Scientist: The target is a Streptococcus bacteriocin immunity protein: MMKRKVDEEFLDLLTKVQQIESVQKDKEFYDLISLAADKIQKGANSDIEIMRLGSFINKYLVSNPSQELVDLQLFMQKRANRYKGWLNVTGWFS

The starting minibinder is: SPEIARLARLLAENGEILVEILKQLHQAISDGDTAAVAKADRAYIHHTNYDARLNRELDRIKP

Modelled complex:
């Protein structure tokens, strides 16, 4: 029953971005979002996909700011910050 | 590696700044304040460029 809450929240945000008119007119960006959503639905790790997508969403957001893109990027940035906090703690192992 | 730990800390610190800028951007869009959107967008660009620079340094150290 329980899909990870992170996966559900990420999928919801991705879906909302897909509904933006400018995104629907940009097939390459739309397909990028759709691929990420598909991978998460198939069990891919959301945090890995967040790191992969980050630069693409960032670049698109700068040119086309909207509430949906900001909400998505805010979620992604908070998750990325959590991972970097872990990397800082574990950095002494390297 | 102290170098990896330092870069990770700088990335985390800059990441918190990015979160604050994104909150400012959210509010500016909600308010319909185009000047505030432009200002927050410029800050966002600045700090994402720094993030990219830090990641390049990390890549150079960590193969």
């Amino acid at each position: 029953m329980m899909k990870r809450k992170v996966d559900e929240e990420f999928l919801d945000l991705l879906t909302k971005v897909q509904q933006i008119e400018s995104v629907q007119k940009d097939k390459e960006f739309y397909d990028l979002i759709s691929l990420a959503a598909d991978k998460i639905q198939k069990g891919a790790n959301s945090d890995i996909e967040i790191m992969r997508l980050g630069s693409f969403i960032n670049k698109y957001l700068v040119s086309n700011p909207s509430q949906e893109l900001v909400d998505l990027q805010l979620f992604m940035q908070k998750r990325a910050n959590r991972y970097k906090g872990w990397l800082n703690v574990t950095g002494w192992f390297s | 590696s102290p170098e990896i730990a330092r870069l990770a800390r700088l990335l985390a610190e800059n990441g918190e700044i990015l979160v604050e800028i994104l909150k400012q951007l959210h509010q500016a869009i909600s308010d319909g304040d185009t000047a505030a959107v432009a200002k927050a967008d410029r800050a966002y660009i600045h700090h994402t460029n720094y993030d990219a620079r830090l990641n390049r340094e990390l890549d150079r150290i960590k193969p």

How does it sit?

Colleague: The binder's first helix runs along target Val70, Leu74, Gln77 and Asn81. On its second helix, Tyr44 and Ile45 meet target Val62, and Asp51 pairs with target Lys84. All structures and binding effects here are computed, with none tested experimentally.

Scientist: Binder Gly15, through its backbone, and Glu16 both hydrogen-bond to target Asn81. What happens to binding with G15V+E16L?

Colleague: Predicted binding drops sharply, and no reliable pose emerges. Valine may crowd a close approach between helices, though either mutation could be responsible.

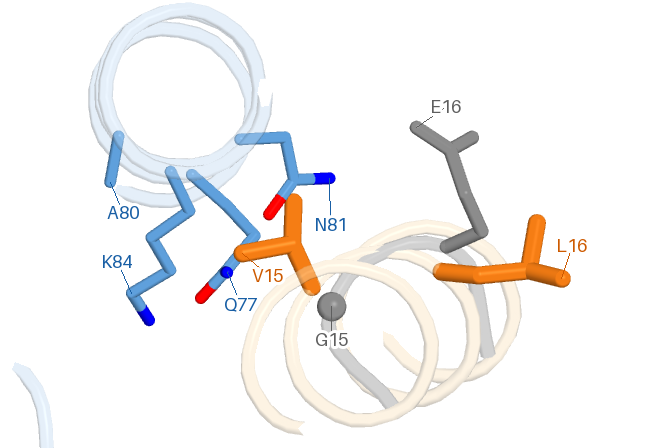
G15V+E16L overlaid on the starting pose, with old side chains gray, new ones orange, and target Gln77, Asn81 and Lys84 blue. Only one of the repeated predictions is pictured each time, with dashes for its possible hydrogen bonds; the text goes by what most predictions agree on, which may be fewer bonds.

Scientist: Binder Ala5 grazes target Asn88, while His26 hydrogen-bonds to target Gln67 and Asp71 and rests against Val70. Will A5E+H26G engage the target more strongly?

Colleague: Yes, much more strongly in the prediction, making this the parent sequence for subsequent trials. Glu5 has no stable contact, and Gly26 only skims target Gln67 and Val70. Removing histidine might relieve crowding, but the contacts don't explain the gain.

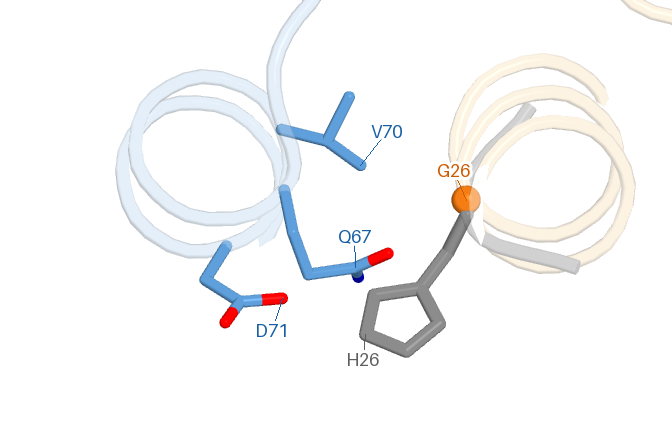
H26G beside target Gln67, Val70 and Asp71.

Scientist: Does G15L+K62T make a better or worse binder? Gly15 bonds to target Asn81; Lys62, ending the binder's second helix, has no regular partner.

Colleague: A far worse one, as modelled, with no dependable pose. Bulk at position 15 is again the suspect.

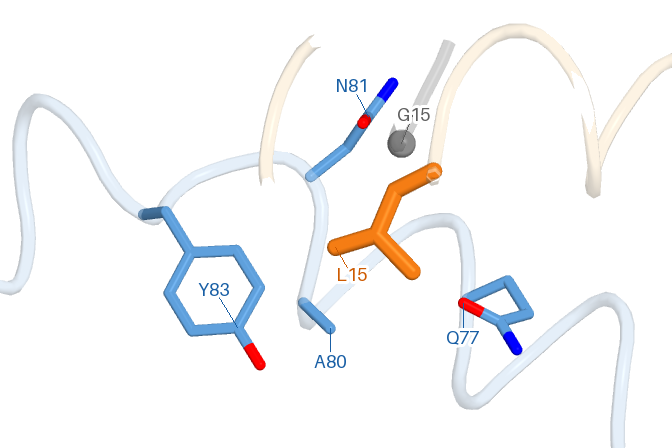
G15L near target Gln77, Ala80 and Asn81.

Scientist: Binder Ala8 brushes target Asn88, and terminal Pro63 holds nothing steadily. What's expected from A8E+P63N?

Colleague: Likely improved binding, so both carry forward. Glu8 grazes target Lys84, Asn63 stays free, and binder Ile4 leaves target Phe93. Charge attraction might help, though the contact is slight.

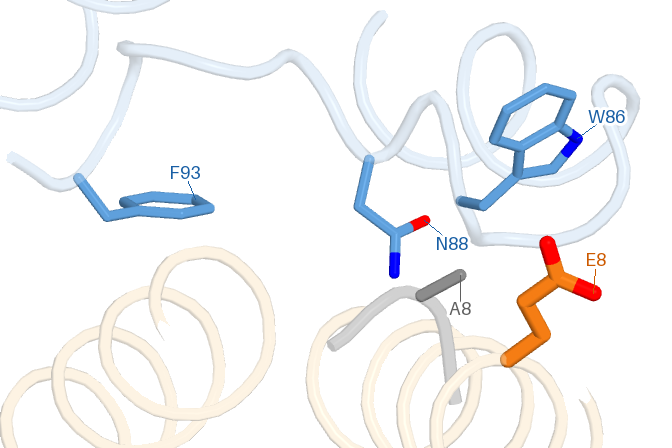
A8E with target Trp86, Asn88 and Phe93.

Scientist: Binder Ile29 rests on the target's Pro65–Ser66 loop, and Asp51 now lies against target Phe93. How's binding affected by I29W+D51N?

Colleague: Very negatively, by prediction, and the placement becomes uncertain. Tryptophan may be too large for that loop, but its effect isn't isolated.

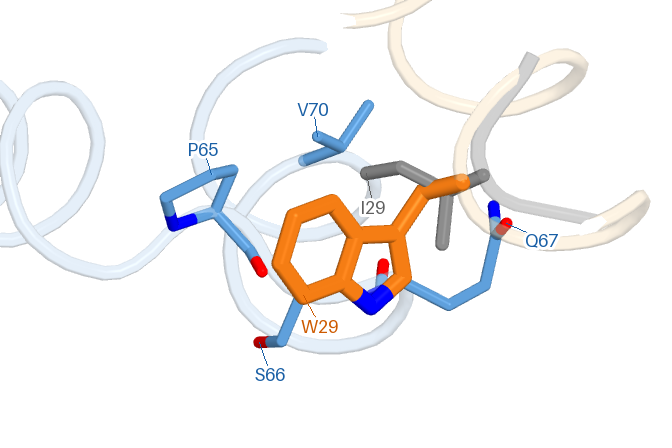
I29W overlaid on the parent pose, near target Pro65, Ser66 and Gln67.

Scientist: Characterise D41Y+D51L, on the second helix. Asp41 hardly reaches target Val62, while Asp51 meets target Phe93.

Colleague: Neutral: computed binding is about the same, and the parent sequence stays. Tyr41 bonds to target Val62's backbone and covers Val62 and Pro65; Leu51 keeps the Phe93 contact. Binder Leu22, Ile29 and Tyr44 lose some packing, perhaps cancelling the gain.

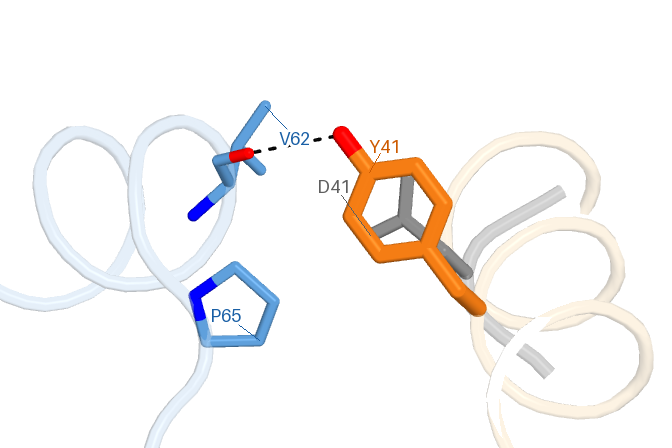
D41Y beside target Val62 and Pro65.

Scientist: Binder Val19 nestles among target Leu74, Gln77 and Lys78, a turn from Gly15's bond to target Asn81. What happens with G15Y+V19D?

Colleague: Expected binding falls steeply, without a convincing pose. Tyrosine probably needs too much room, and burying aspartate means stripping water from a charge.

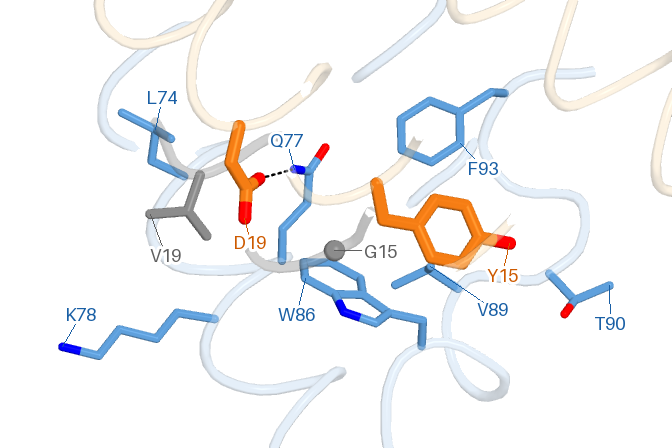
G15Y+V19D with target Leu74, Gln77 and Lys78.

Scientist: Will G15D+G26Q strengthen binding? These binder glycines respectively bond to target Asn81 and skim target Gln67 and Val70.

Colleague: No, predicted binding is far weaker. Asp15 keeps the backbone bond and adds a salt bridge to target Lys84, while Gln26 bonds to target Asp71. However, binder Val19 loses target Leu74, suggesting that the added side chains disturb the close fit.

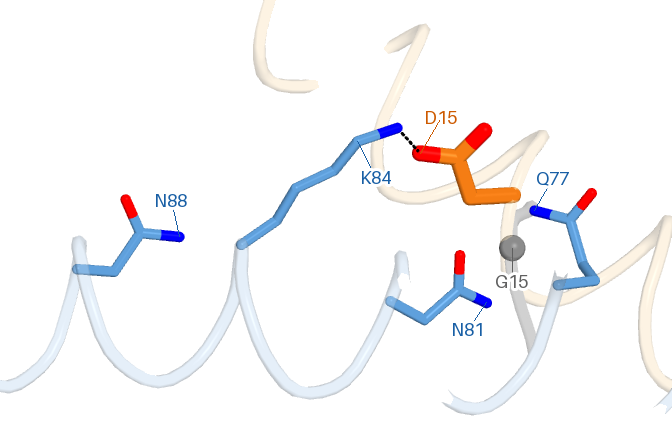
G15D near target Gln77, Asn81 and Lys84.

Scientist: Binder Glu16 now just brushes target Asn81. Lys23 leans on target Leu74, near the target's similarly charged Lys78. Is E16L+K23E better or worse?

Colleague: Neither; it's predicted to be comparable and isn't kept. Leu16 still brushes Asn81, and Glu23 retains Leu74 while forming a salt bridge with Lys78, perhaps worth little in competition with water. Tolerance of Leu16 points toward Val15 as the first trial's problem.

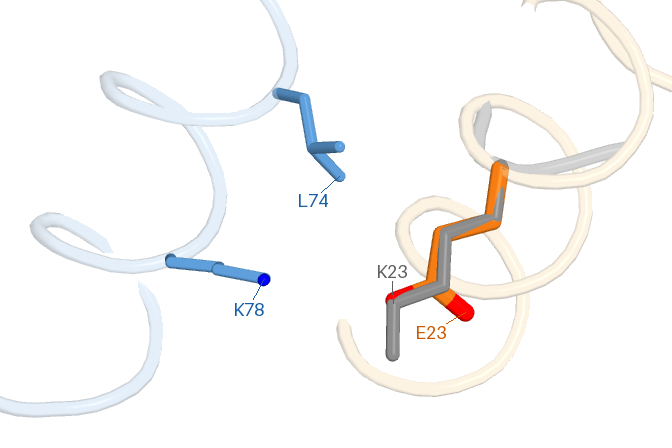
K23E beside target Leu74 and Lys78.

Scientist: What's expected from V19Y+A52E? Binder Val19 contacts target Leu74, Gln77 and Lys78, and Ala52 grazes target Phe93.

Colleague: Likely much impaired relative to the parent sequence. Tyr19 keeps Leu74 and Gln77 but loses Lys78, and Glu52 finds no lasting partner. The ring may fit poorly where compact valine sits, though Glu52 could contribute.

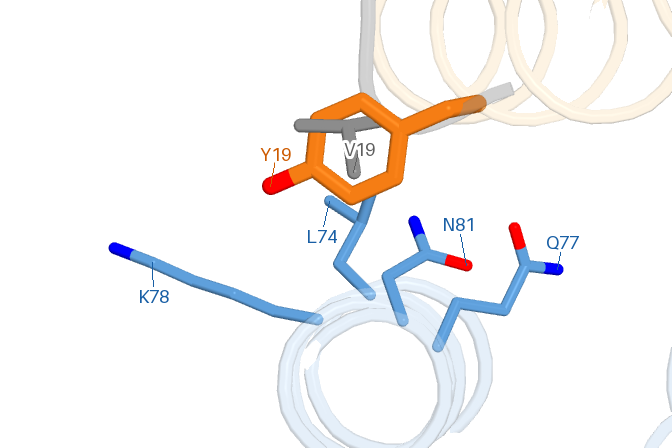
V19Y among target Leu74, Gln77 and Lys78.

Scientist: On the binder's second helix, Ala36 has no steady contact and Asn55 lightly touches target Thr90. How's binding affected by A36R+N55S?

Colleague: It isn't, really, in the model, so neither is retained. Neither new side chain engages the target consistently, which probably explains it.

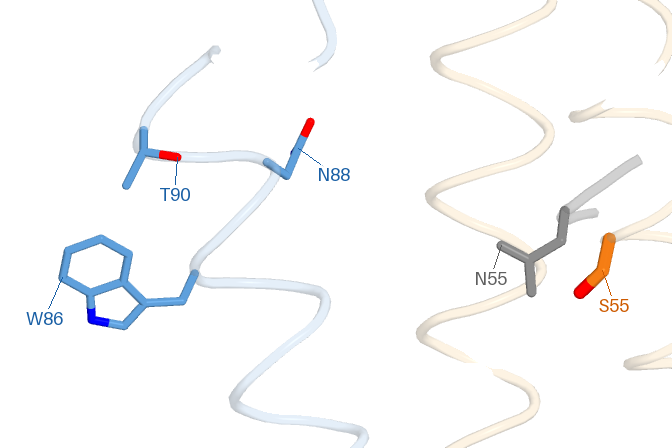
N55S with target Trp86, Asn88 and Thr90.

Scientist: Binder Ile29 sits against target Pro65 and Ser66. Tyr44 hydrogen-bonds to target Asn58 and Gln73 and presses on Val62. Characterise I29H+Y44L.

Colleague: Strongly unfavourable: predicted binding suffers. His29 keeps only Pro65, Leu44 meets target Leu61 and Val62 without hydrogen bonds, and binder Val19 loses target Leu74. Leucine may lack the ring's reach, but either mutation could matter.

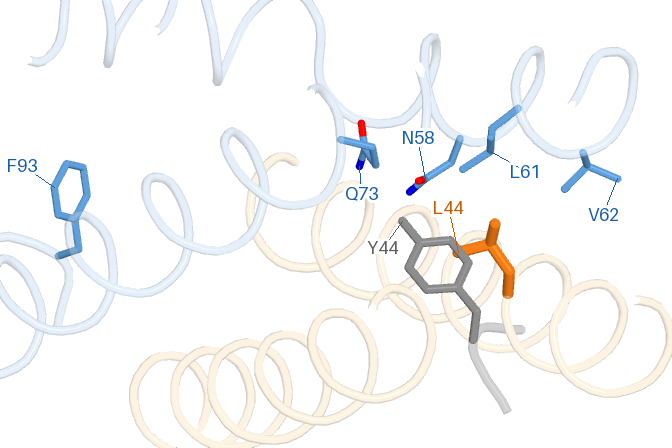
Y44L among target Asn58, Leu61, Val62 and Gln73.

Scientist: Binder Leu11 currently has no stable contact, and Asp41 only skims target Val62. What happens with L11A+D41L?

Colleague: Computed binding increases, and this becomes the parent sequence. Ala11 grazes target Lys84, and Leu41 settles against target Pro65. Binder Asn55 gains a hydrogen bond to target Ser94, and Leu58 reaches target Thr90. Leucine plausibly suits the nonpolar proline better than aspartate does, though the credit belongs to the pair.

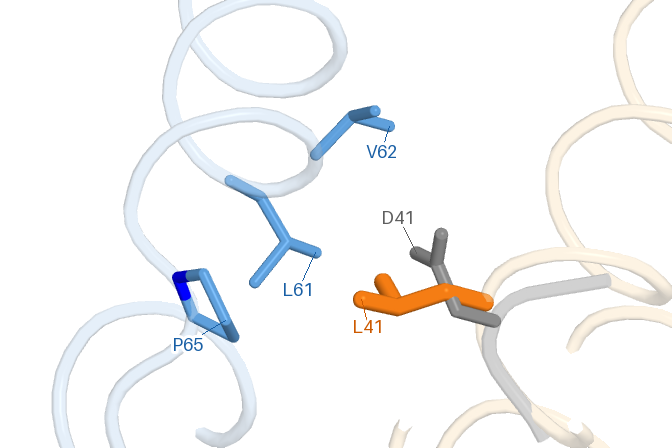
D41L beside target Leu61, Val62 and Pro65.

Scientist: Binder Tyr44 bonds to target Asn58 and Gln73, and Asn55 to target Ser94 and the Gly91 backbone. Will Y44F+N55T engage more strongly?

Colleague: No, about as strongly by prediction, so the parent sequence stands. Phe44 lies against target Asn58, Leu61, Val62 and Gln73. Thr55 disengages, and binder Leu58 leaves target Thr90. Those hydrogen bonds seem dispensable; the ring probably matters more.

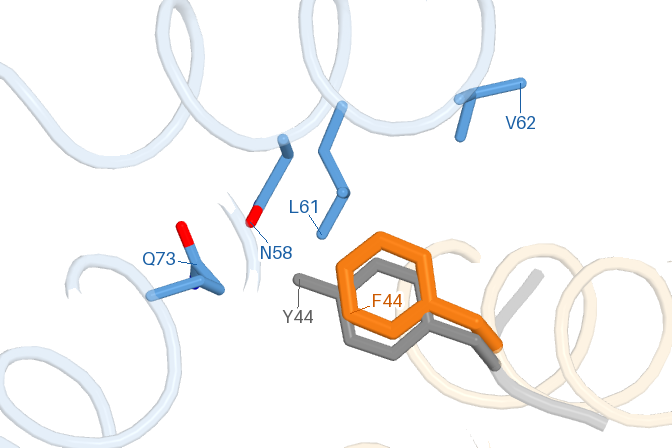
Y44F among target Asn58, Leu61, Val62 and Gln73.

Scientist: Binder Val19 touches target Leu74, Gln77 and Lys78, with Lys23 sharing Leu74. Does V19N+K23T make a better or worse binder?

Colleague: A worse one, as predicted. Asn19 loses Gln77, and Thr23 scarcely reaches Leu74. Binder Glu16, Leu41 and Asn55 also lose contacts. More polarity at 19 and less length at 23 may loosen this patch.

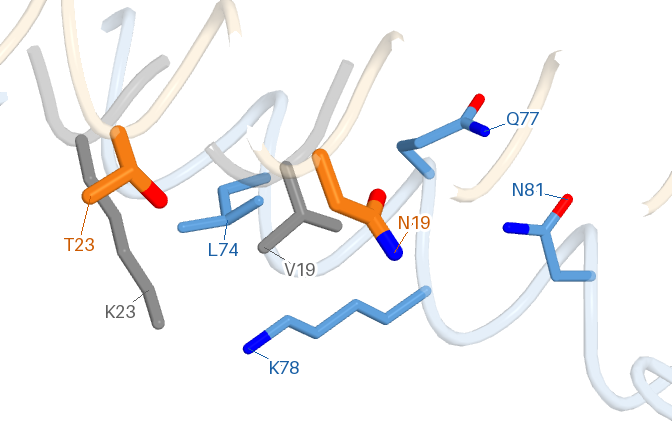
V19N+K23T near target Leu74, Gln77 and Lys78.

Scientist: Binder Ser30 brushes target Gln67, and Asp51 again forms a salt bridge with target Lys84. What's expected from S30V+D51H?

Colleague: Likely comparable binding, so neither carries forward. Val30 still brushes Gln67, while His51 trades the salt bridge for packing against target Trp86, Leu87 and Phe93. Binder Ala11 and Leu18 gain contacts as Asn55 and Leu58 lose some, apparently an even exchange.

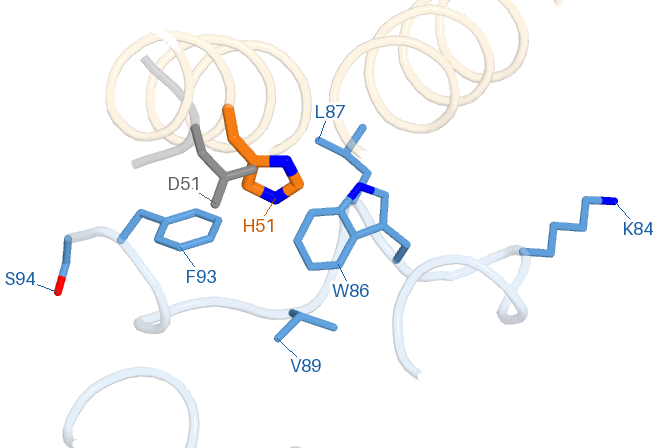
D51H with target Lys84, Trp86, Leu87 and Phe93.

Scientist: Which design is best overall?

Colleague: The one carrying A5E+A8E+L11A+H26G+D41L+P63N, predicted to bind far better than the start: SPEIERLERLAAENGEILVEILKQLGQAISDGDTAAVAKALRAYIHHTNYDARLNRELDRIKN

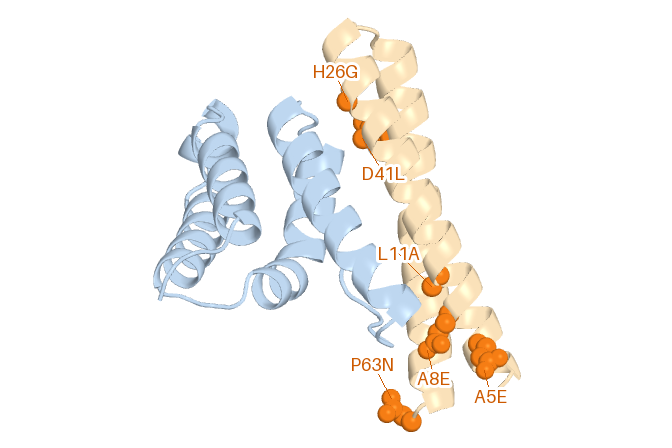
The final complex, with the target pale blue, the binder pale orange and side chains differing from the start as orange spheres.

Scientist: What does this target want from a binder?

Colleague: The predictions favor a closely fitting first helix, with Gly15 against target Asn81 and compact, nonpolar Val19 joining Leu18 and Leu22 over the target's Leu74–Gln77 patch. The best design also has glycine at 26 and isoleucine at 29, by the target's loop. On the second helix, they favor an aromatic ring at 44 and leucine at 41 near target Pro65. Binder positions 16, 51 and 55 accept some variety.

Avoid side chains at 15, bulky or polar replacements at 19, and rings at 29, and don't count on extra salt bridges to compensate for disturbed packing. Because the mutations come in pairs, each single-position preference remains an inference.